# Editing a minibinder against ClpS

The target is the bacterial ATP-dependent Clp protease adapter protein ClpS.

Target sequence: MFRVILHNDHYTTMDFVVEVLMKVFHKTAAEAIKIMLDVHRKGAGVCGIYAYDIAVTKISQVHHMAKKREYPLKCSYEEA

Starting binder sequence: MSKKERLAEAIMIVEALRRLGMTEEEILRVLAEAGISYNLENYPEGVEYDEELIEAYREYLRRRKAQ

Computed backbone of the complex, before any changes:
């Protein structure tokens, strides 16, 4: 199982982070706000824990959405 | 975290949710569900704020009391 992590940067907007969490990670708006605040306050936030194939797919979806908006939002995984 | 920092954060969250297309009622409900509260009774003087946000939050509190 792999932990998927969003990383803070100085350009990606809060609304985009919330949108990603709701659309890619299927969070409720309230859950997404809490994770977005972790990203903002602590530099990173945990989006969820998934099997390897699912984690990689979600990271690709995040980067695709970010690239489309020209945001540098970084999403990564680590062994949980 | 200071009251000023909490206020600024709450305003940023409301603006983010508004940009996602949520109504003020939906935004205030989401803030309540997330456990984010903002007490306007002890509002620090000299803090710059969005007057529309503050009024929406006051209206939300009035409606909660009426229920």
């Amino acid at each position: 199982m792999f932990r998927v992590i969003l990383h803070n940067d100085h350009y990606t907007t809060m609304d985009f982070v919330v949108e990603v969490l709701m659309k890619v990670f299927h969070k409720t708006a309230a859950e997404a706000i809490k994770i977005m605040l972790d990203v903002h306050r602590k530099g990173a936030g945990v989006c969820g824990i998934y099997a390897y194939d699912i984690a990689v797919t979600k990271i690709s979806q995040v980067h695709h959405m970010a690239k489309k908006r020209e945001y540098p939002l970084k999403c990564s995984y680590e062994e949980a | 975290m200071s009251k000023k920092e909490r206020l600024a954060e709450a305003i940023m969250i409301v603006e983010a949710l508004r940009r996602l297309g949520m109504t003020e009622e939906e935004i205030l409900r989401v803030l309540a569900e997330a456990g984010i509260s903002y007490n306007l009774e002890n509002y620090p003087e000299g803090v710059e704020y969005d007057e529309e946000l503050i009024e929406a939050y006051r209206e939300y509190l009035r409606r909660r009391k009426a229920q």

Every structure and outcome here is a computer prediction, not a laboratory measurement.

## Step 1

The binder's first helix rests Met12 against target Met14, and Ile13 against target Ile33 and Leu37. Does Met12Thr + Ile13Trp make the association less stable?

Result: Yes, it is predicted to be much less stable. No reliable bound arrangement emerges. Threonine may fall short of Met14, or tryptophan may crowd the hydrophobic surface; the paired edits cannot be judged separately.

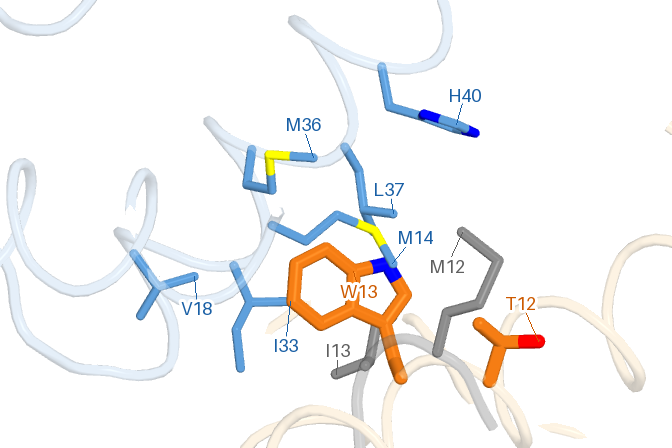
Met12Thr + Ile13Trp near target Met14, Ile33 and Leu37, with old side chains gray, new ones orange and target residues blue. Each close-up shows one of several predicted models, with close polar atoms joined by dashes; the description keeps to bonds found in a majority of the models.

## Step 2

Binder Leu17, also in the first helix, lies against target Ile33. If you tried Leu17Tyr, what would you anticipate?

Result: A steep decline in predicted binding. The binder has no dependable placement, perhaps because a rigid, hydroxyl-tipped ring fits poorly where leucine meets a nonpolar side chain.

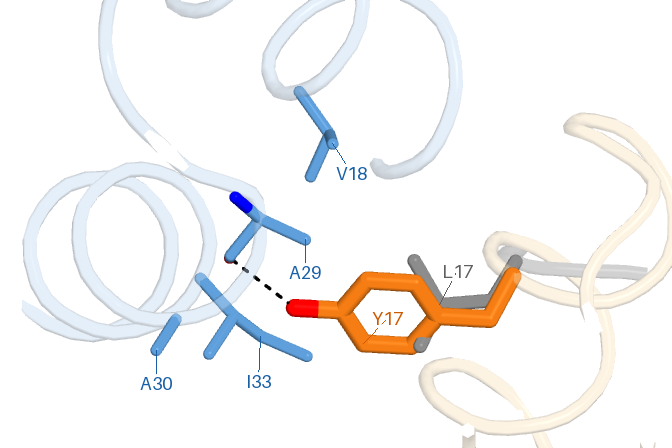
Leu17Tyr with target Val18, Ala29, Ala30 and Ile33.

## Step 3

Binder Glu9, in the first helix, touches target Leu37 and forms a salt bridge with target Arg41. Would Glu9Gln bind any differently from the running best?

Result: Yes, far more weakly in the prediction, and its position on the target is uncertain. Glutamine keeps roughly the same shape without the negative charge, which suggests that the attraction to Arg41 matters.

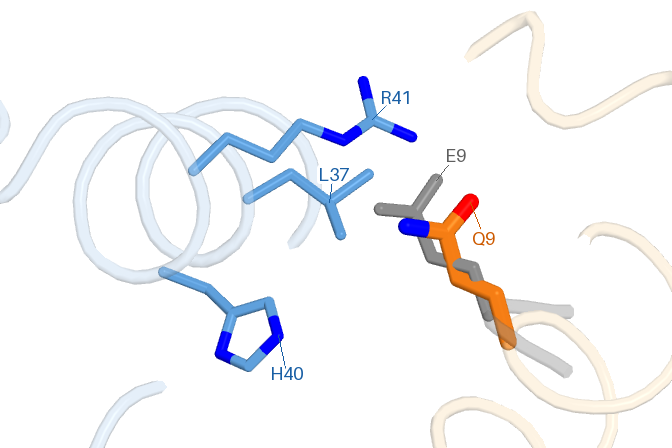
Glu9Gln with target Leu37, His40 and Arg41.

## Step 4

Binder Arg19, in the first helix, lies against target Asp15 in a salt bridge. Binder Glu33, in the second, grazes target Ala30 and Lys34. What does Arg19Gln + Glu33Asp do to binding?

Result: It severely impairs modelled binding, leaving no trustworthy complex. One edit removes a charge and the other shortens an acidic side chain, but neither can be singled out as the cause.

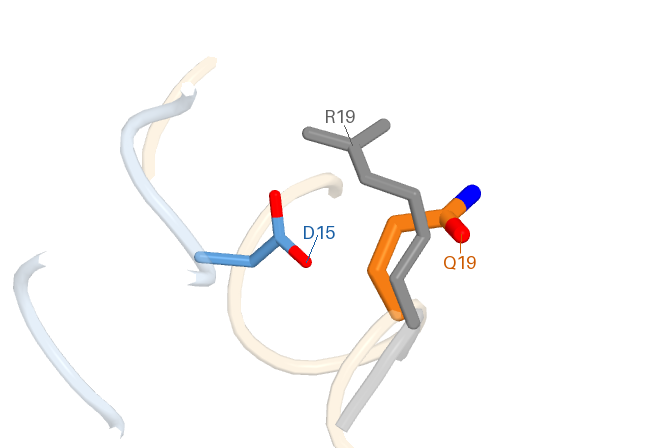
Arg19Gln with target Asp15.

## Step 5

Binder Val30, in the second helix, sits against target Ala29 and Ala30. Does Val30Ala leave the target held more firmly?

Result: No, it is predicted to be held less firmly. The new alanine keeps target Ala29 but loses target Ala30, although binder Ala34 picks up target Ile33. Valine's extra methyl groups probably fill space that the small target residues leave open.

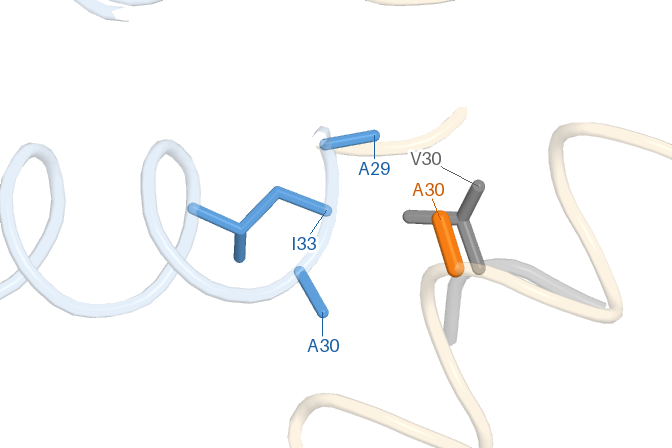
Val30Ala with target Ala29, Ala30 and Ile33.

## Step 6

Binder Glu9 meets target Leu37 and Arg41. Does Glu9Met make the association less stable?

Result: Yes, computed stability falls sharply, with no convincing bound arrangement. Methionine could suit Leu37, but nonpolar contact apparently cannot replace the charge pairing with Arg41.

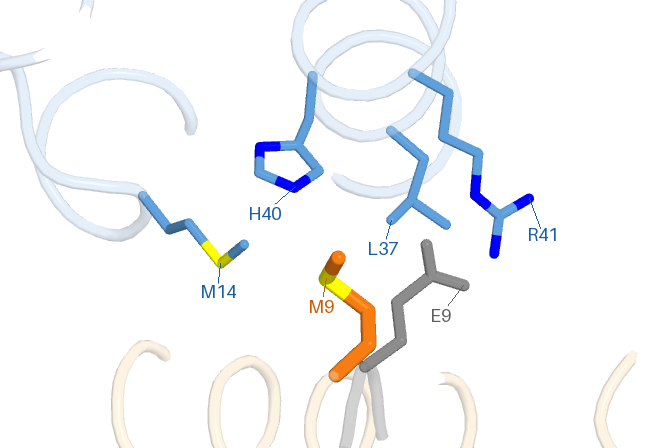
Glu9Met with target Met14, Leu37, His40 and Arg41.

## Step 7

Met1, at the binder's loose starting end, only brushes target Arg41. What would you anticipate from Met1Glu?

Result: Essentially no predicted change, so the edit is not kept. The glutamate makes no consistent contact with the target. An opposite charge probably gains little unless the backbone holds it beside its partner.

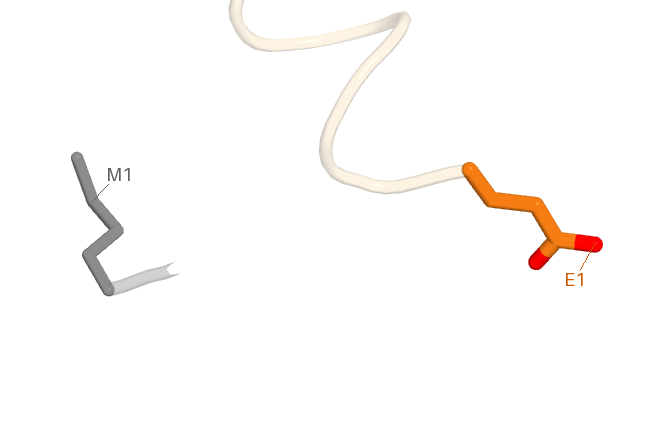
Met1Glu, with the old binder laid onto the new pose and no target residue close enough to draw.

## Step 8

Binder Leu17 contacts target Ile33, while binder Ile36, in a loop, lightly touches target Ile33 and Leu37. Would Leu17Val + Ile36Leu bind any differently?

Result: Yes, predicted binding is much weaker, and the binder cannot be placed with confidence. Valine is shorter than leucine and less at home in a helix, so it may spoil the fit, though Ile36Leu could also contribute.

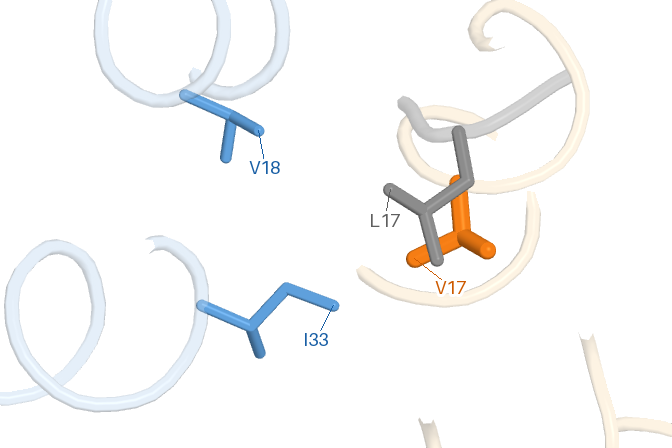
Leu17Val with target Val18 and Ile33.

## Step 9

The same binder residues, Leu17 and Ile36, flank target Ile33. What does Leu17Tyr + Ile36Lys do to binding?

Result: It greatly impairs predicted binding, and no credible complex forms. Leu17Tyr does this alone in step 2, so lysine offers no evident rescue and its own effect stays unknown.

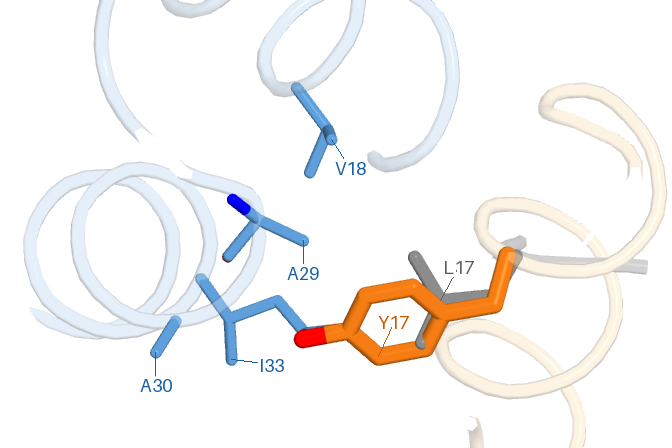
Leu17Tyr with target Val18, Ala29, Ala30 and Ile33.

## Step 10

Binder Ile13 spans target Ile33 and Leu37. Does Ile13Arg leave the target bound more firmly?

Result: No, far less firmly according to the model, which finds no dependable placement. A long, charged side chain probably suits neither the shape nor the chemistry of this hydrophobic patch.

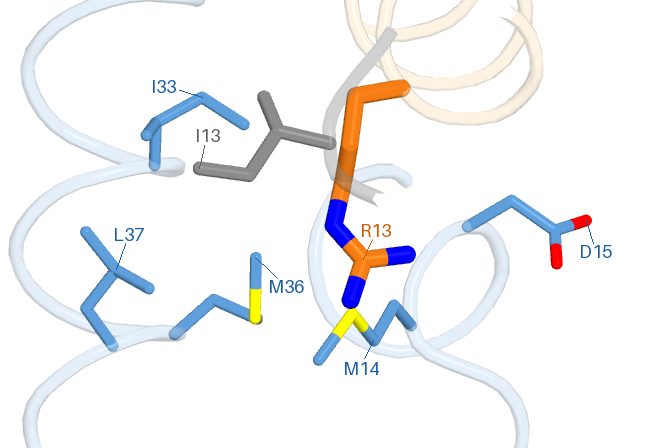
Ile13Arg laid onto the earlier design's pose, with target Met14, Ile33, Met36 and Leu37.

## Step 11

Binder Glu9 lies beside target Leu37 and pairs with target Arg41. Does Glu9Arg make the association less stable?

Result: Yes, the association is expected to be much less stable, and its geometry is unresolved. Arginine would face another positive charge. Since the neutral replacements also fare badly, losing the acid may be explanation enough.

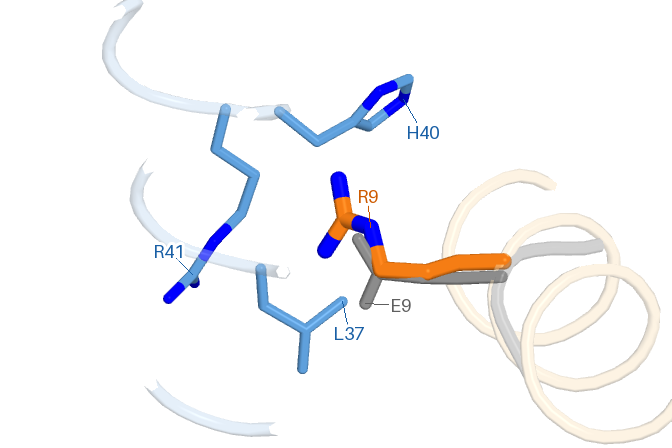
Glu9Arg with target Leu37, His40 and Arg41.

## Step 12

Along the binder's first helix, Leu17 touches target Ile33, and Leu20 touches target Asp15 and Val18. What would you anticipate from Leu17Val + Leu20Tyr?

Result: A large decline in computed binding, without a reliable complex. Shrinking one leucine and enlarging the other may disrupt a close fit. Leu17Val is shared with step 8, which casts suspicion on it without isolating it.

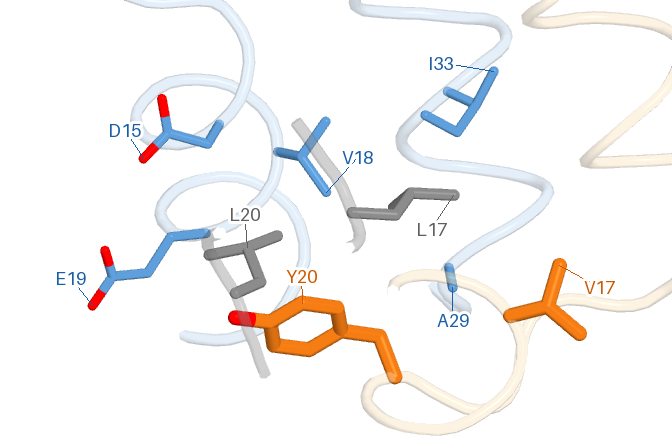
Leu17Val + Leu20Tyr laid onto the earlier design's pose, with target Asp15, Val18, Glu19 and Ile33.

## Step 13

Binder Arg19 pairs with target Asp15, and binder Ala34, in the second helix, contacts target Ala30 and Lys34. Would Arg19Leu + Ala34Val bind any differently?

Result: No, predicted binding is about the same, and the running best stands. Leu19 still touches Asp15, without the salt bridge, while Val34 keeps target Ala30 and trades Lys34 for Ile33. Binder Glu33 settles against target Ala30, and target Lys34 gains contact with binder Ser37 and a salt bridge with binder Glu41. These gains may offset the lost bridge, or that bridge may matter little.

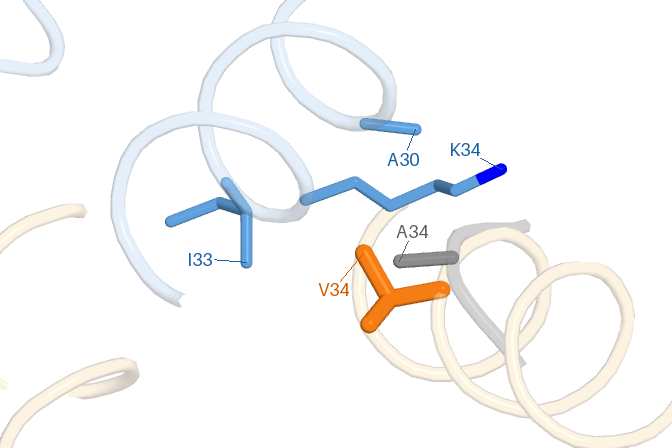
Ala34Val with target Ala30, Ile33 and Lys34.

## Step 14

Binder Met1 makes only glancing contact with target Arg41. What does Met1Gln do to binding?

Result: It enhances predicted binding, and this design becomes the running best. Gln1 still only skims Arg41, while binder Ala34 gains contact with target Ile33. That contact also appears in step 5, where the design fares worse, so the contacts do not readily explain the improvement.

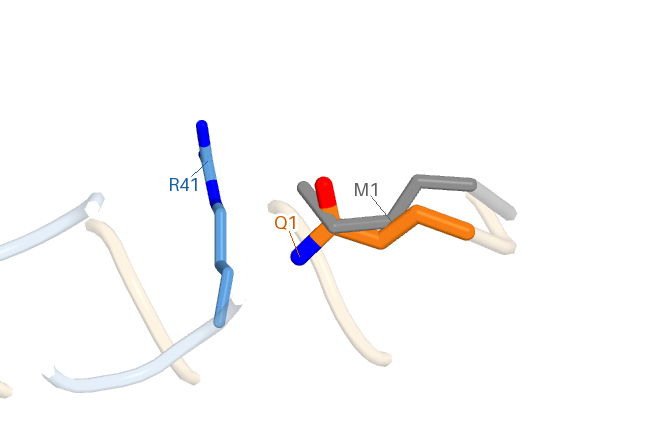
Met1Gln with target Arg41.

## Step 15

Binder Glu9 contacts target Leu37 and Arg41, and binder Ala16, in the first helix, sits against target Met14 and Asp15. Does Glu9Met + Ala16Phe leave the target bound more firmly than the running best does?

Result: No, much less firmly in the prediction, with no trustworthy placement. Phenylalanine may be too bulky so near the target's helix, but Glu9Met alone causes a similar loss in step 6.

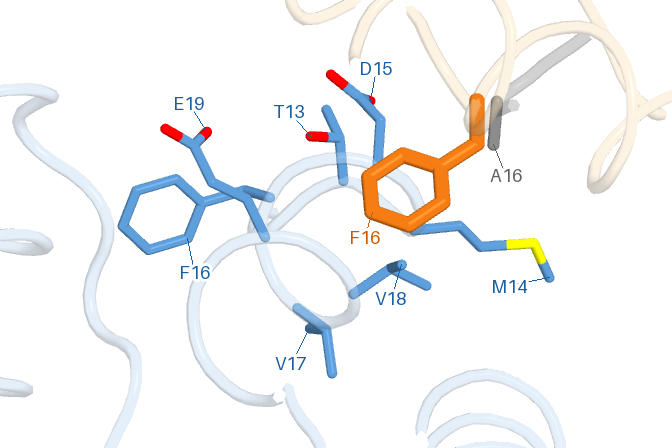
Ala16Phe laid onto the earlier design's pose, with target residues Thr13 through Glu19.

## Step 16

Binder Arg19 pairs with target Asp15. The binder's Met22, in the loop after its first helix, rests on the target's own Met22. Does Arg19Lys + Met22Glu make the association less stable?

Result: Yes, modelled stability drops greatly. Lys19 preserves the contact and salt bridge with Asp15, but Glu22 hardly reaches target Met22, and binder Ala34 loses target Ile33. Putting a charge at a nonpolar contact is the likelier cause, although the edits are not separated.

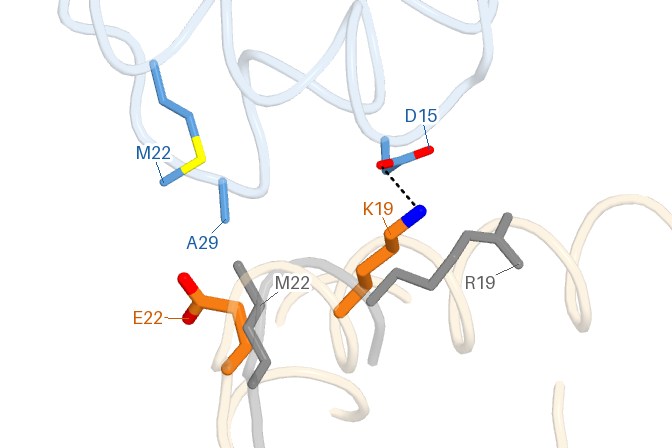
Arg19Lys + Met22Glu with target Asp15, Met22 and Ala29.

## Step 17

Binder Ile13 nestles against target Ile33 and Leu37. What would you anticipate from Ile13Met?

Result: A large decline in predicted binding. Methionine keeps both contacts and adds target Met36, so lost contacts are not the explanation. Isoleucine's compact, branched shape may fit better than a longer, flexible chain.

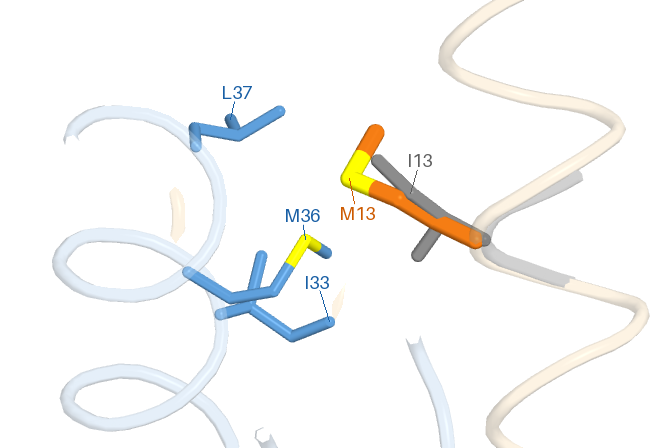
Ile13Met with target Ile33, Met36 and Leu37.

## Step 18

Binder Met22 lies against target Met22, while binder Leu40, in a loop, has no lasting target contact. Would Met22Phe + Leu40Pro bind any differently from the running best?

Result: Yes, it is predicted to bind more strongly, and both edits are kept. Phe22 retains target Met22 and also reaches target Ala29, while Pro40 makes no consistent contact. The ring may cover more nonpolar surface and proline may stiffen its loop, but neither edit is tested alone.

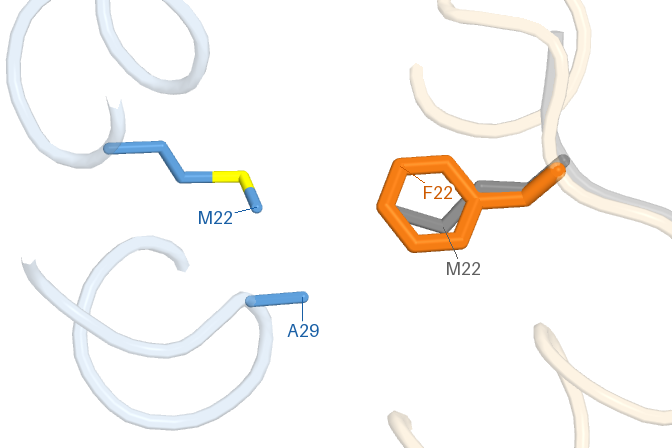
Met22Phe with target Met22 and Ala29.

## The final design

The best design overall carries Met1Gln + Met22Phe + Leu40Pro. Its predicted binding is far better than the starting binder's, and its interface is modelled with confidence.

Final binder sequence: QSKKERLAEAIMIVEALRRLGFTEEEILRVLAEAGISYNPENYPEGVEYDEELIEAYREYLRRRKAQ

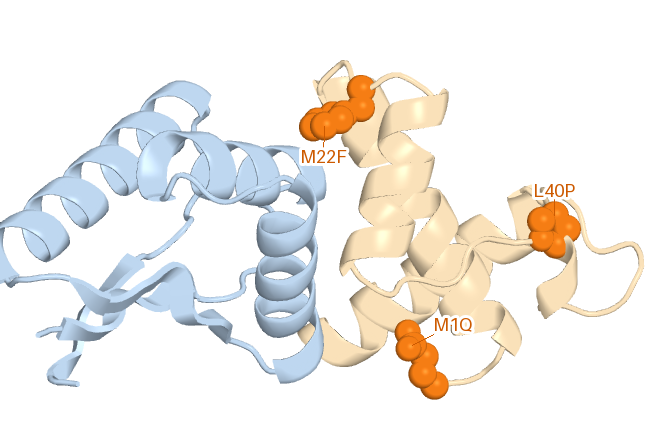
The whole final complex, with the target pale blue, the binder pale orange and side chains that differ from the start as orange spheres.

## What ClpS wants from a binder

The predictions favor a closely fitted hydrophobic face with an acid at its edge. In the binder's first helix, that means Glu9 opposite target Arg41, Ile13 against target Ile33 and Leu37, and Leu17 against target Ile33. Binder Met12, Ala16 and Leu20 cover the target helix bearing Met14, Asp15 and Val18, though none is edited alone. Binder Arg19 pairs with target Asp15, but appears replaceable in at least one combination.

Beyond that helix, the predictions favor a large nonpolar residue at binder position 22, facing target Met22 and Ala29, and valine over alanine at position 30. Small nonpolar residues suit binder position 34, near target Ala30 and Ile33. Gln1 and Pro40 are retained without a clear interface role. In the final model, the binder's third helix adds Leu61 against target His40, Lys65 against target His10, and a hydrogen bond from Arg64 to the backbone of target Arg41.

The predictions argue against removing the acid at binder position 9, putting longer or charged side chains at 13, or placing tyrosine at 17. With less certainty, they also disfavor valine at 17 and an acid at 22.